# Reading the interface between a nanobody and an FHA domain-containing protein

The starting design was a 112-residue nanobody that sat against strands and neighbouring loops of an FHA domain-containing protein from the Terrabacteria group.

Target sequence: MSSKFGTDPIPALPPTSDLNHLTSNNARLCIISGPQAGITFRLDQIRLVVGRNSPPAVQVDIDLTPCELSSPPMISRRHAELQWVEGELQITDLSSKNGTWVDGEQLTSPAPGLPSAPKVLTTNSKIKFANLETQVVVDGD

Starting nanobody: EVQLVESGGGLVQAGGSLRLSCVASGITGDLSNMAWYRQPPGNERDWVATILRRSTVYADSVKGRFTVSRDNAKNTLYLQMNSLEPEDTATYYCWDKANKIWGQGTLVTVSS

Structure prediction before any mutation:
Amino acid sequence: MSSKFGTDPIPALPPTSDLNHLTSNNARLCIISGPQAGITFRLDQIRLVVGRNSPPAVQVDIDLTPCELSSPPMISRRHAELQWVEGELQITDLSSKNGTWVDGEQLTSPAPGLPSAPKVLTTNSKIKFANLETQVVVDGD
Amino acid sequence: EVQLVESGGGLVQAGGSLRLSCVASGITGDLSNMAWYRQPPGNERDWVATILRRSTVYADSVKGRFTVSRDNAKNTLYLQMNSLEPEDTATYYCWDKANKIWGQGTLVTVSS
Repeated sequence: MSSKFGTDPIPALPPTSDLNHLTSNNARLCIISGPQAGITFRLDQIRLVVGRNSPPAVQVDIDLTPCELSSPPMISRRHAELQWVEGELQITDLSSKNGTWVDGEQLTSPAPGLPSAPKVLTTNSKIKFANLETQVVVDGD
Repeated sequence: EVQLVESGGGLVQAGGSLRLSCVASGITGDLSNMAWYRQPPGNERDWVATILRRSTVYADSVKGRFTVSRDNAKNTLYLQMNSLEPEDTATYYCWDKANKIWGQGTLVTVSS
């Protein structure tokens, strides 16, 4: 490429993102801290509520109850929501008591009691639910 | 029944390398959904890496130094450990999530 001047570039190698692109078939949430570090959850539904189950009143899709780092629990019953929107994985904090961070940046809501603006997640995005560290990973079929 | 047997531990100088093996008997199909953990002396068991079908997730403390590989024909999971530090001293265990079993562990000692 560097030996040519003009508009005819050499074909690029496929981007790494094409080989590791998140889809609902290959995305997982990996727990990376605490007693359940190393456990993964499939992200294979259009909408996934993340939090602590409290049946019958609260039933979540990703139950982090066993992942709590301390007592009393710091993760809210309905803490965050993961959603596939037009092929993109997005996260919203559901006005959690102790917050949600993505790559070190806290998700903030416009007013008390309202969910945060959604944030797009990519492969290897790190998410903290309160003090619990997790990571979005890709695993093919 | 599934059994996991780790081997390859030993004494190594800081900066050195070791390769651990975990032989998994009784597993059918490809090795996946398994993990390496380690227990430093006098401490809790720490997560090292999780092995999925097509990818591996590493703890930050070992990323770039440790590599997992597998040989499905030999039912063996490997942990290649490079640039070893005294803080890597631990008993290393493999774990199979599907059957909820641990191996017996293999001791790695990294001398300064």

All structures and outcomes here were predicted by computation, not measured. Residues are numbered sequentially along each chain, without an antibody numbering scheme.

The nanobody's second binding loop, CDR2, supplied much of the interface. Its T50, R53, R54 and S55 made hydrogen bonds, while L52 lay against target R28 and D139, and V57 against target C30 and V137. In the framework, W47 covered target C30, I32, A37 and G38, Y37 hydrogen-bonded to the backbone of target A37, and D60 formed a salt bridge with target K126. From CDR3, W95 and K97 reached target I39 and T40, respectively.

## Candidate 1

Replacing S with N at position 55 made the nanobody more likely to bind, by the model. This CDR2 serine had hydrogen-bonded to the backbone of target V138 and, through its own backbone, to target D139. Asparagine kept only the V138 bond, so the contacts did not explain the gain. The candidate became the running best.

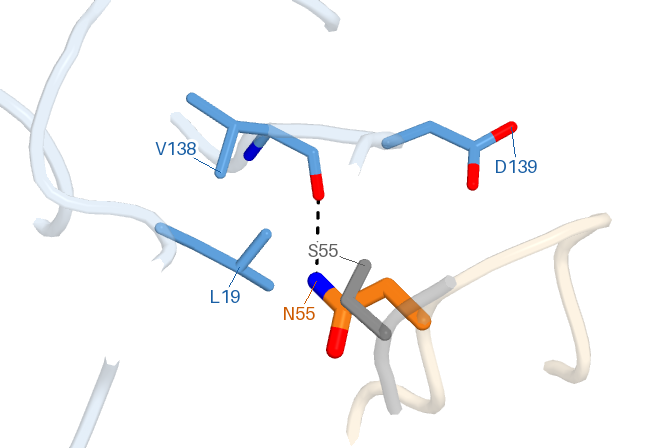
S to N at position 55, with the old side chain gray, the new one orange, and target L19, V138 and D139 blue. In every panel, a dashed line is a polar contact in that particular model; the text counts only contacts that most of the models share.

## Candidate 2

With S to D at position 32, modelled binding became far less likely. The serine, in CDR1, had no lasting contact with the target, yet the aspartate variant could not be placed reliably. No lost contact accounted for this, and the replacement was dropped.

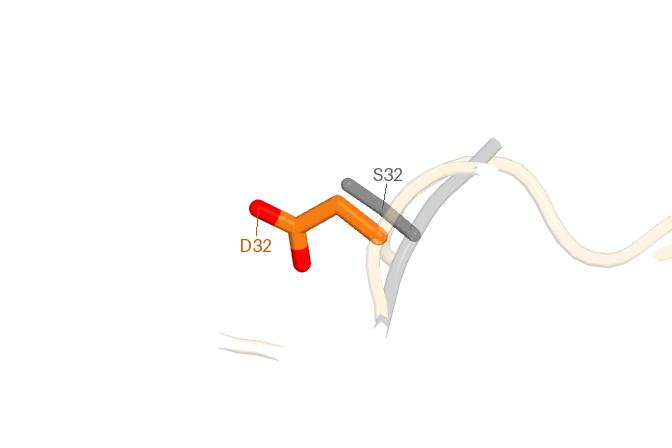
S to D at position 32, overlaid on the earlier pose, with no target residue near enough to draw.

## Candidate 3

The model judged L to M at position 52 far less likely to bind. Leucine had rested against target R28 and D139, whereas methionine gave no dependable arrangement. Both are hydrophobic, which suggested that leucine's branched shape mattered. Leucine stayed.

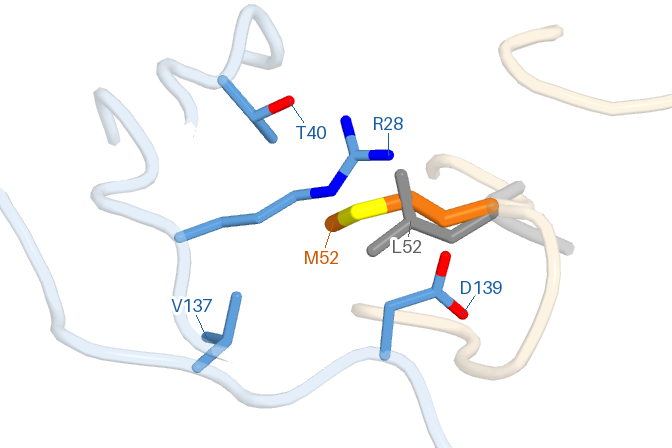
L to M at position 52 on the earlier pose, beside target R28, T40, V137 and D139.

## Candidate 4

R to Q at position 54 sharply reduced the predicted likelihood of binding. Arginine had touched target G140 and bonded through its backbone to target D139. With glutamine, the placement was uncertain. Positive charge may have suited the target's acidic chain end, and arginine was retained.

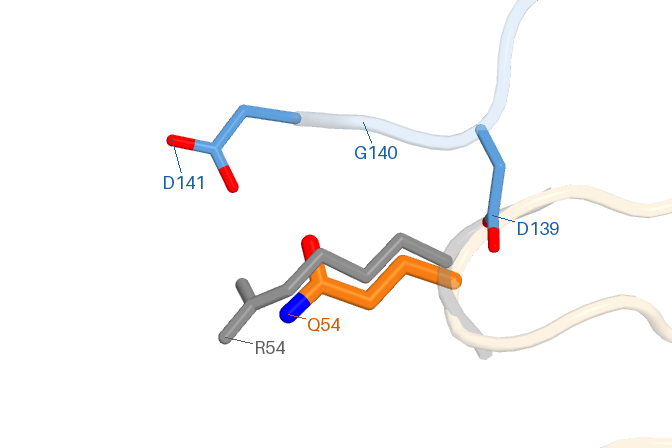
R to Q at position 54 on the earlier pose, near target D139, G140 and D141.

## Candidate 5

After L to V at position 52, the design was much less likely to bind, by the model. Valine is branched but shorter, and perhaps could not reproduce leucine's fit against target R28 and D139, although no trustworthy structure emerged to show this. The running best was unchanged.

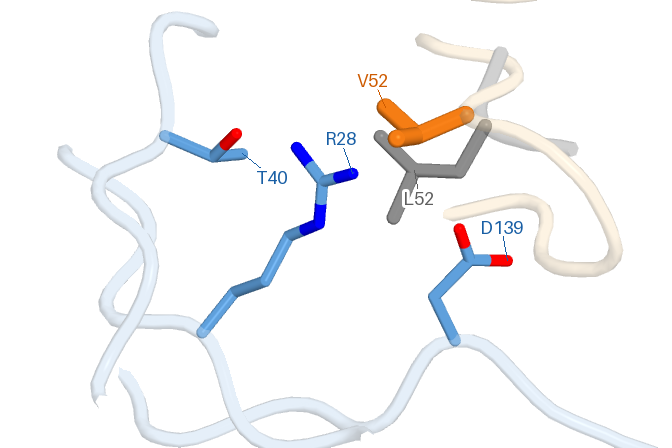
L to V at position 52 on the earlier pose, with target R28, T40 and D139.

## Candidate 6

Together, S to D at position 32 and N to D at position 33 made predicted binding more likely. Binder position 32 still lacked a stable contact, while position 33 went from grazing target R28 to grazing both R28 and T40.

Negative charge near the target's arginine was a plausible benefit, but such faint contacts were weak evidence. Since D32 alone had fared badly, D33 evidently helped in its presence, though D33 was never tried alone. Both replacements were carried forward.

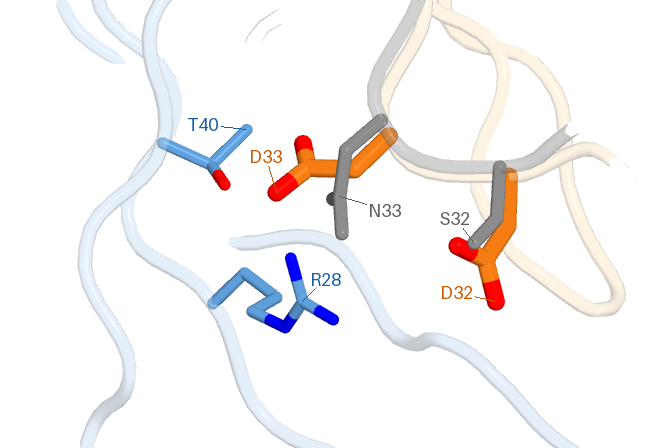
S to D at position 32 and N to D at position 33, with target R28 and T40.

## Candidate 7

Pairing R to N at position 53 with R to G at position 54 left the nanobody far less likely to bind in the model. Both arginines had made backbone hydrogen bonds to target D139, and R54 also met target G140 and now formed a salt bridge with target D141. The variant had no well-defined placement. Lost charge or glycine's flexibility could have contributed, but the replacements could not be judged separately. Neither was kept.

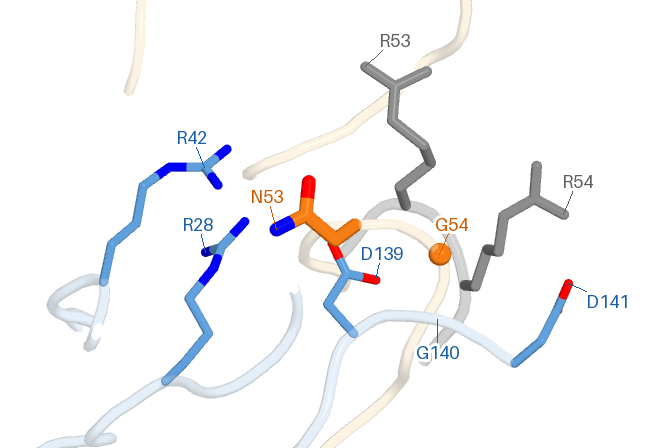
R to N at position 53 and R to G at position 54 on the earlier pose, with target R28, R42, D139, G140 and D141.

## Candidate 8

For V to F at position 57, the computed prospect of binding fell steeply. Valine had fitted against target C30 and V137, and the phenylalanine variant could not be positioned with confidence. Its ring may have been too bulky for that nonpolar patch. Valine remained.

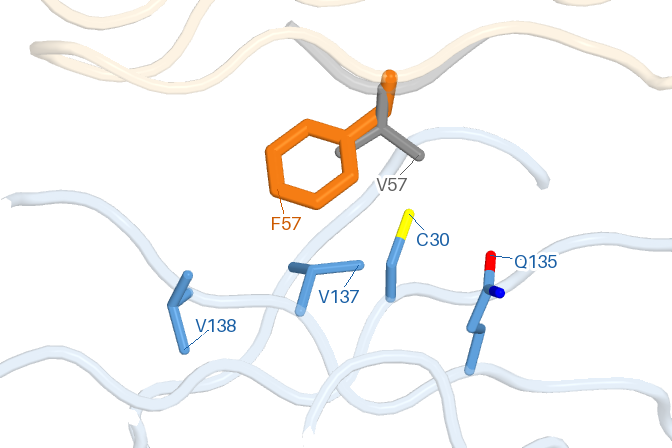
V to F at position 57 on the earlier pose, near target C30, Q135, V137 and V138.

## Candidate 9

K to Q at position 97 produced a design more likely to bind, by the model. In CDR3, glutamine preserved lysine's hydrogen bond to the backbone of target T40 and added packing against target I39, which binder W95 stopped touching.

Elsewhere, binder D32 gained salt bridges to target R28 and R42, while also approaching the like-charged target D139. Removing a positive charge may have helped the nanobody settle against this arginine-bearing surface. This became the running best.

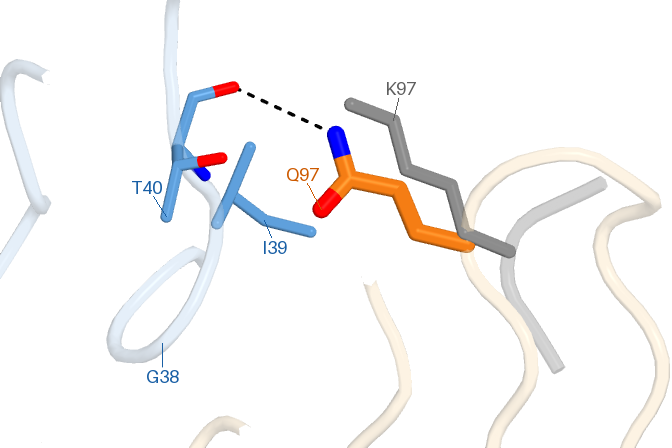
K to Q at position 97, alongside target G38, I39 and T40.

## Candidate 10

Changing T to G at position 50 made modelled binding much less likely. Threonine had hydrogen-bonded to the backbone of target G38, and with glycine the complex was poorly defined. Removing the side chain probably cost that bond and may have loosened the start of CDR2. Threonine was kept.

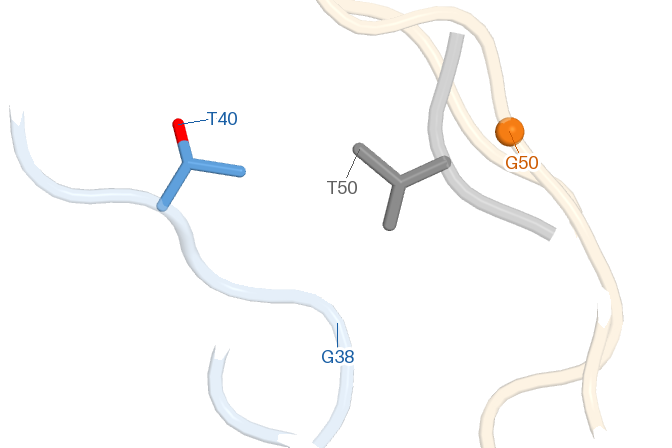
T to G at position 50 on the earlier pose, with target G38 and T40.

## Candidate 11

A nanobody carrying L to Y at position 52 was predicted to be far less likely to bind. Leucine's packing against target R28 and D139 gave way to an unreliable placement, possibly because the larger aromatic ring fitted poorly. The replacement was discarded.

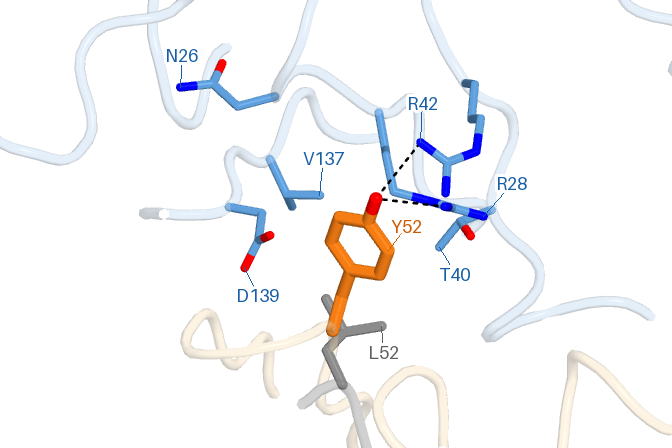
L to Y at position 52, among target N26, R28, T40, R42, V137 and D139.

## Candidate 12

L to Q at position 52 greatly lowered the modelled chance of binding. A polar amide might seem suited to target R28 and D139, but no convincing arrangement emerged. Charged residues also have nonpolar carbons, which leucine may have been covering. The running best stood.

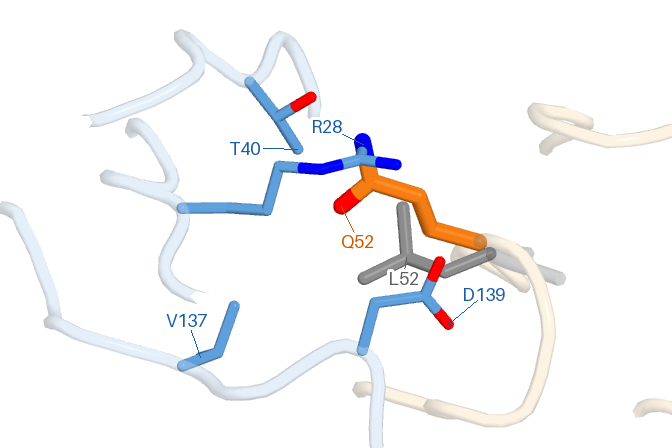
L to Q at position 52 on the earlier pose, beside target R28, T40, V137 and D139.

## Candidate 13

With R to Y at position 54 and N to Y at position 55, the design was less likely to bind, by the model. Binder Y54 kept the backbone bond to target D139 and lay against D139 and G140, but lost arginine's salt bridge to target D141. Binder Y55 exchanged the bond to target V138 for packing against target V137 and a backbone bond to D139.

Nearby, binder V57 regained contact with target C30, while binder R53 lost both a salt bridge to target D139 and its proximity to target R42. The new packing apparently did not repay the lost charge pairs, though neither replacement could be blamed alone. Both were dropped.

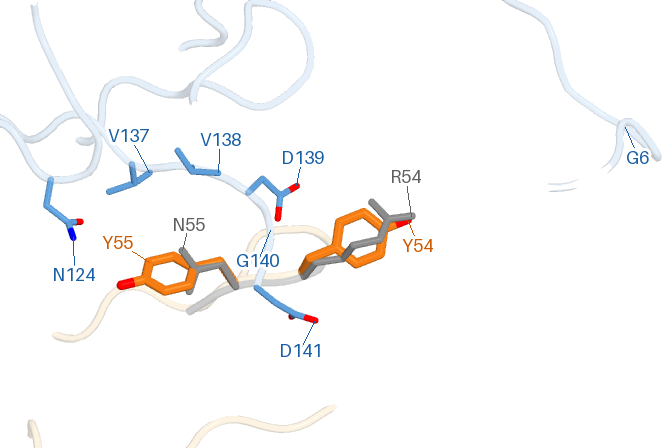
R to Y at position 54 and N to Y at position 55, with target G6, N124, V137, V138, D139, G140 and D141.

## Candidate 14

The model rated L to H at position 52 much less likely to bind. No credible placement replaced leucine's contacts with target R28 and D139. Like the other replacements here, flat, polar histidine pointed to a need for leucine's particular size, shape and nonpolar character. It was not adopted.

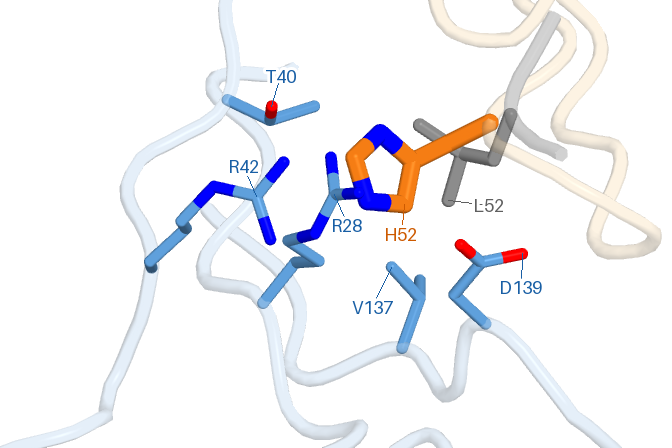
L to H at position 52 on the earlier pose, with target R28, T40, R42, V137 and D139.

## Candidate 15

R to D at position 53 made binding far less likely in the prediction. Arginine had formed a salt bridge with target D139 despite lying near the positive target R28 and R42. Aspartate kept the backbone bond to D139 but set negative charge beside it.

Binder D32 also lost both salt bridges, and binder D33 lost a hydrogen bond to target T40. The charge reversal thus seemed to disturb CDR1 as well as CDR2, and arginine stayed.

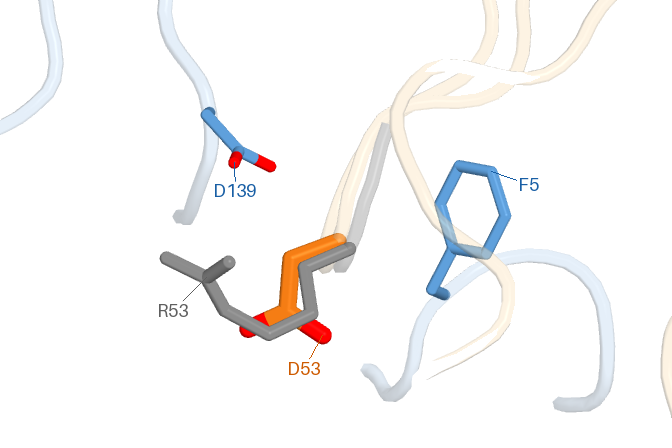
R to D at position 53, with the old binder laid onto the new pose and target F5 and D139 drawn.

## The resulting design

Candidate 9 was the best overall and, by the model, far more likely to bind than the start, with a confidently predicted interface. It carried S to D at position 32, N to D at position 33, S to N at position 55 and K to Q at position 97.

Final nanobody: EVQLVESGGGLVQAGGSLRLSCVASGITGDLDDMAWYRQPPGNERDWVATILRRNTVYADSVKGRFTVSRDNAKNTLYLQMNSLEPEDTATYYCWDQANKIWGQGTLVTVSS

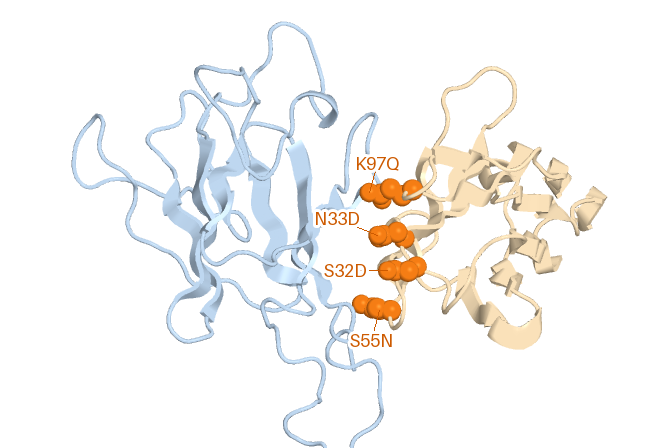
The final complex, with the target pale blue, the binder pale orange and side chains that differ from the start as orange spheres.

## What this target wanted

The predictions favored two complementary charged patches on the binder. In CDR1, acidic D32 and D33 worked as a pair, both forming salt bridges with target R28, while D32 also reached target R42 and D33 bonded to target T40. In CDR2, basic R53 and R54 paired with target D139 and D141, respectively.

They also favored neutral polar side chains at binder T50, N55 and Q97, which bonded to the target backbone at G38, V138 and T40. For packing, they preferred leucine at binder position 52 and compact valine at 57. Framework Y37 and W47 held their contacts around target A37, but were never varied.

The model's results argued against replacing binder L52, even conservatively, removing the CDR2 arginines, putting glycine at 50 or a bulky ring at 57, and introducing D32 without D33.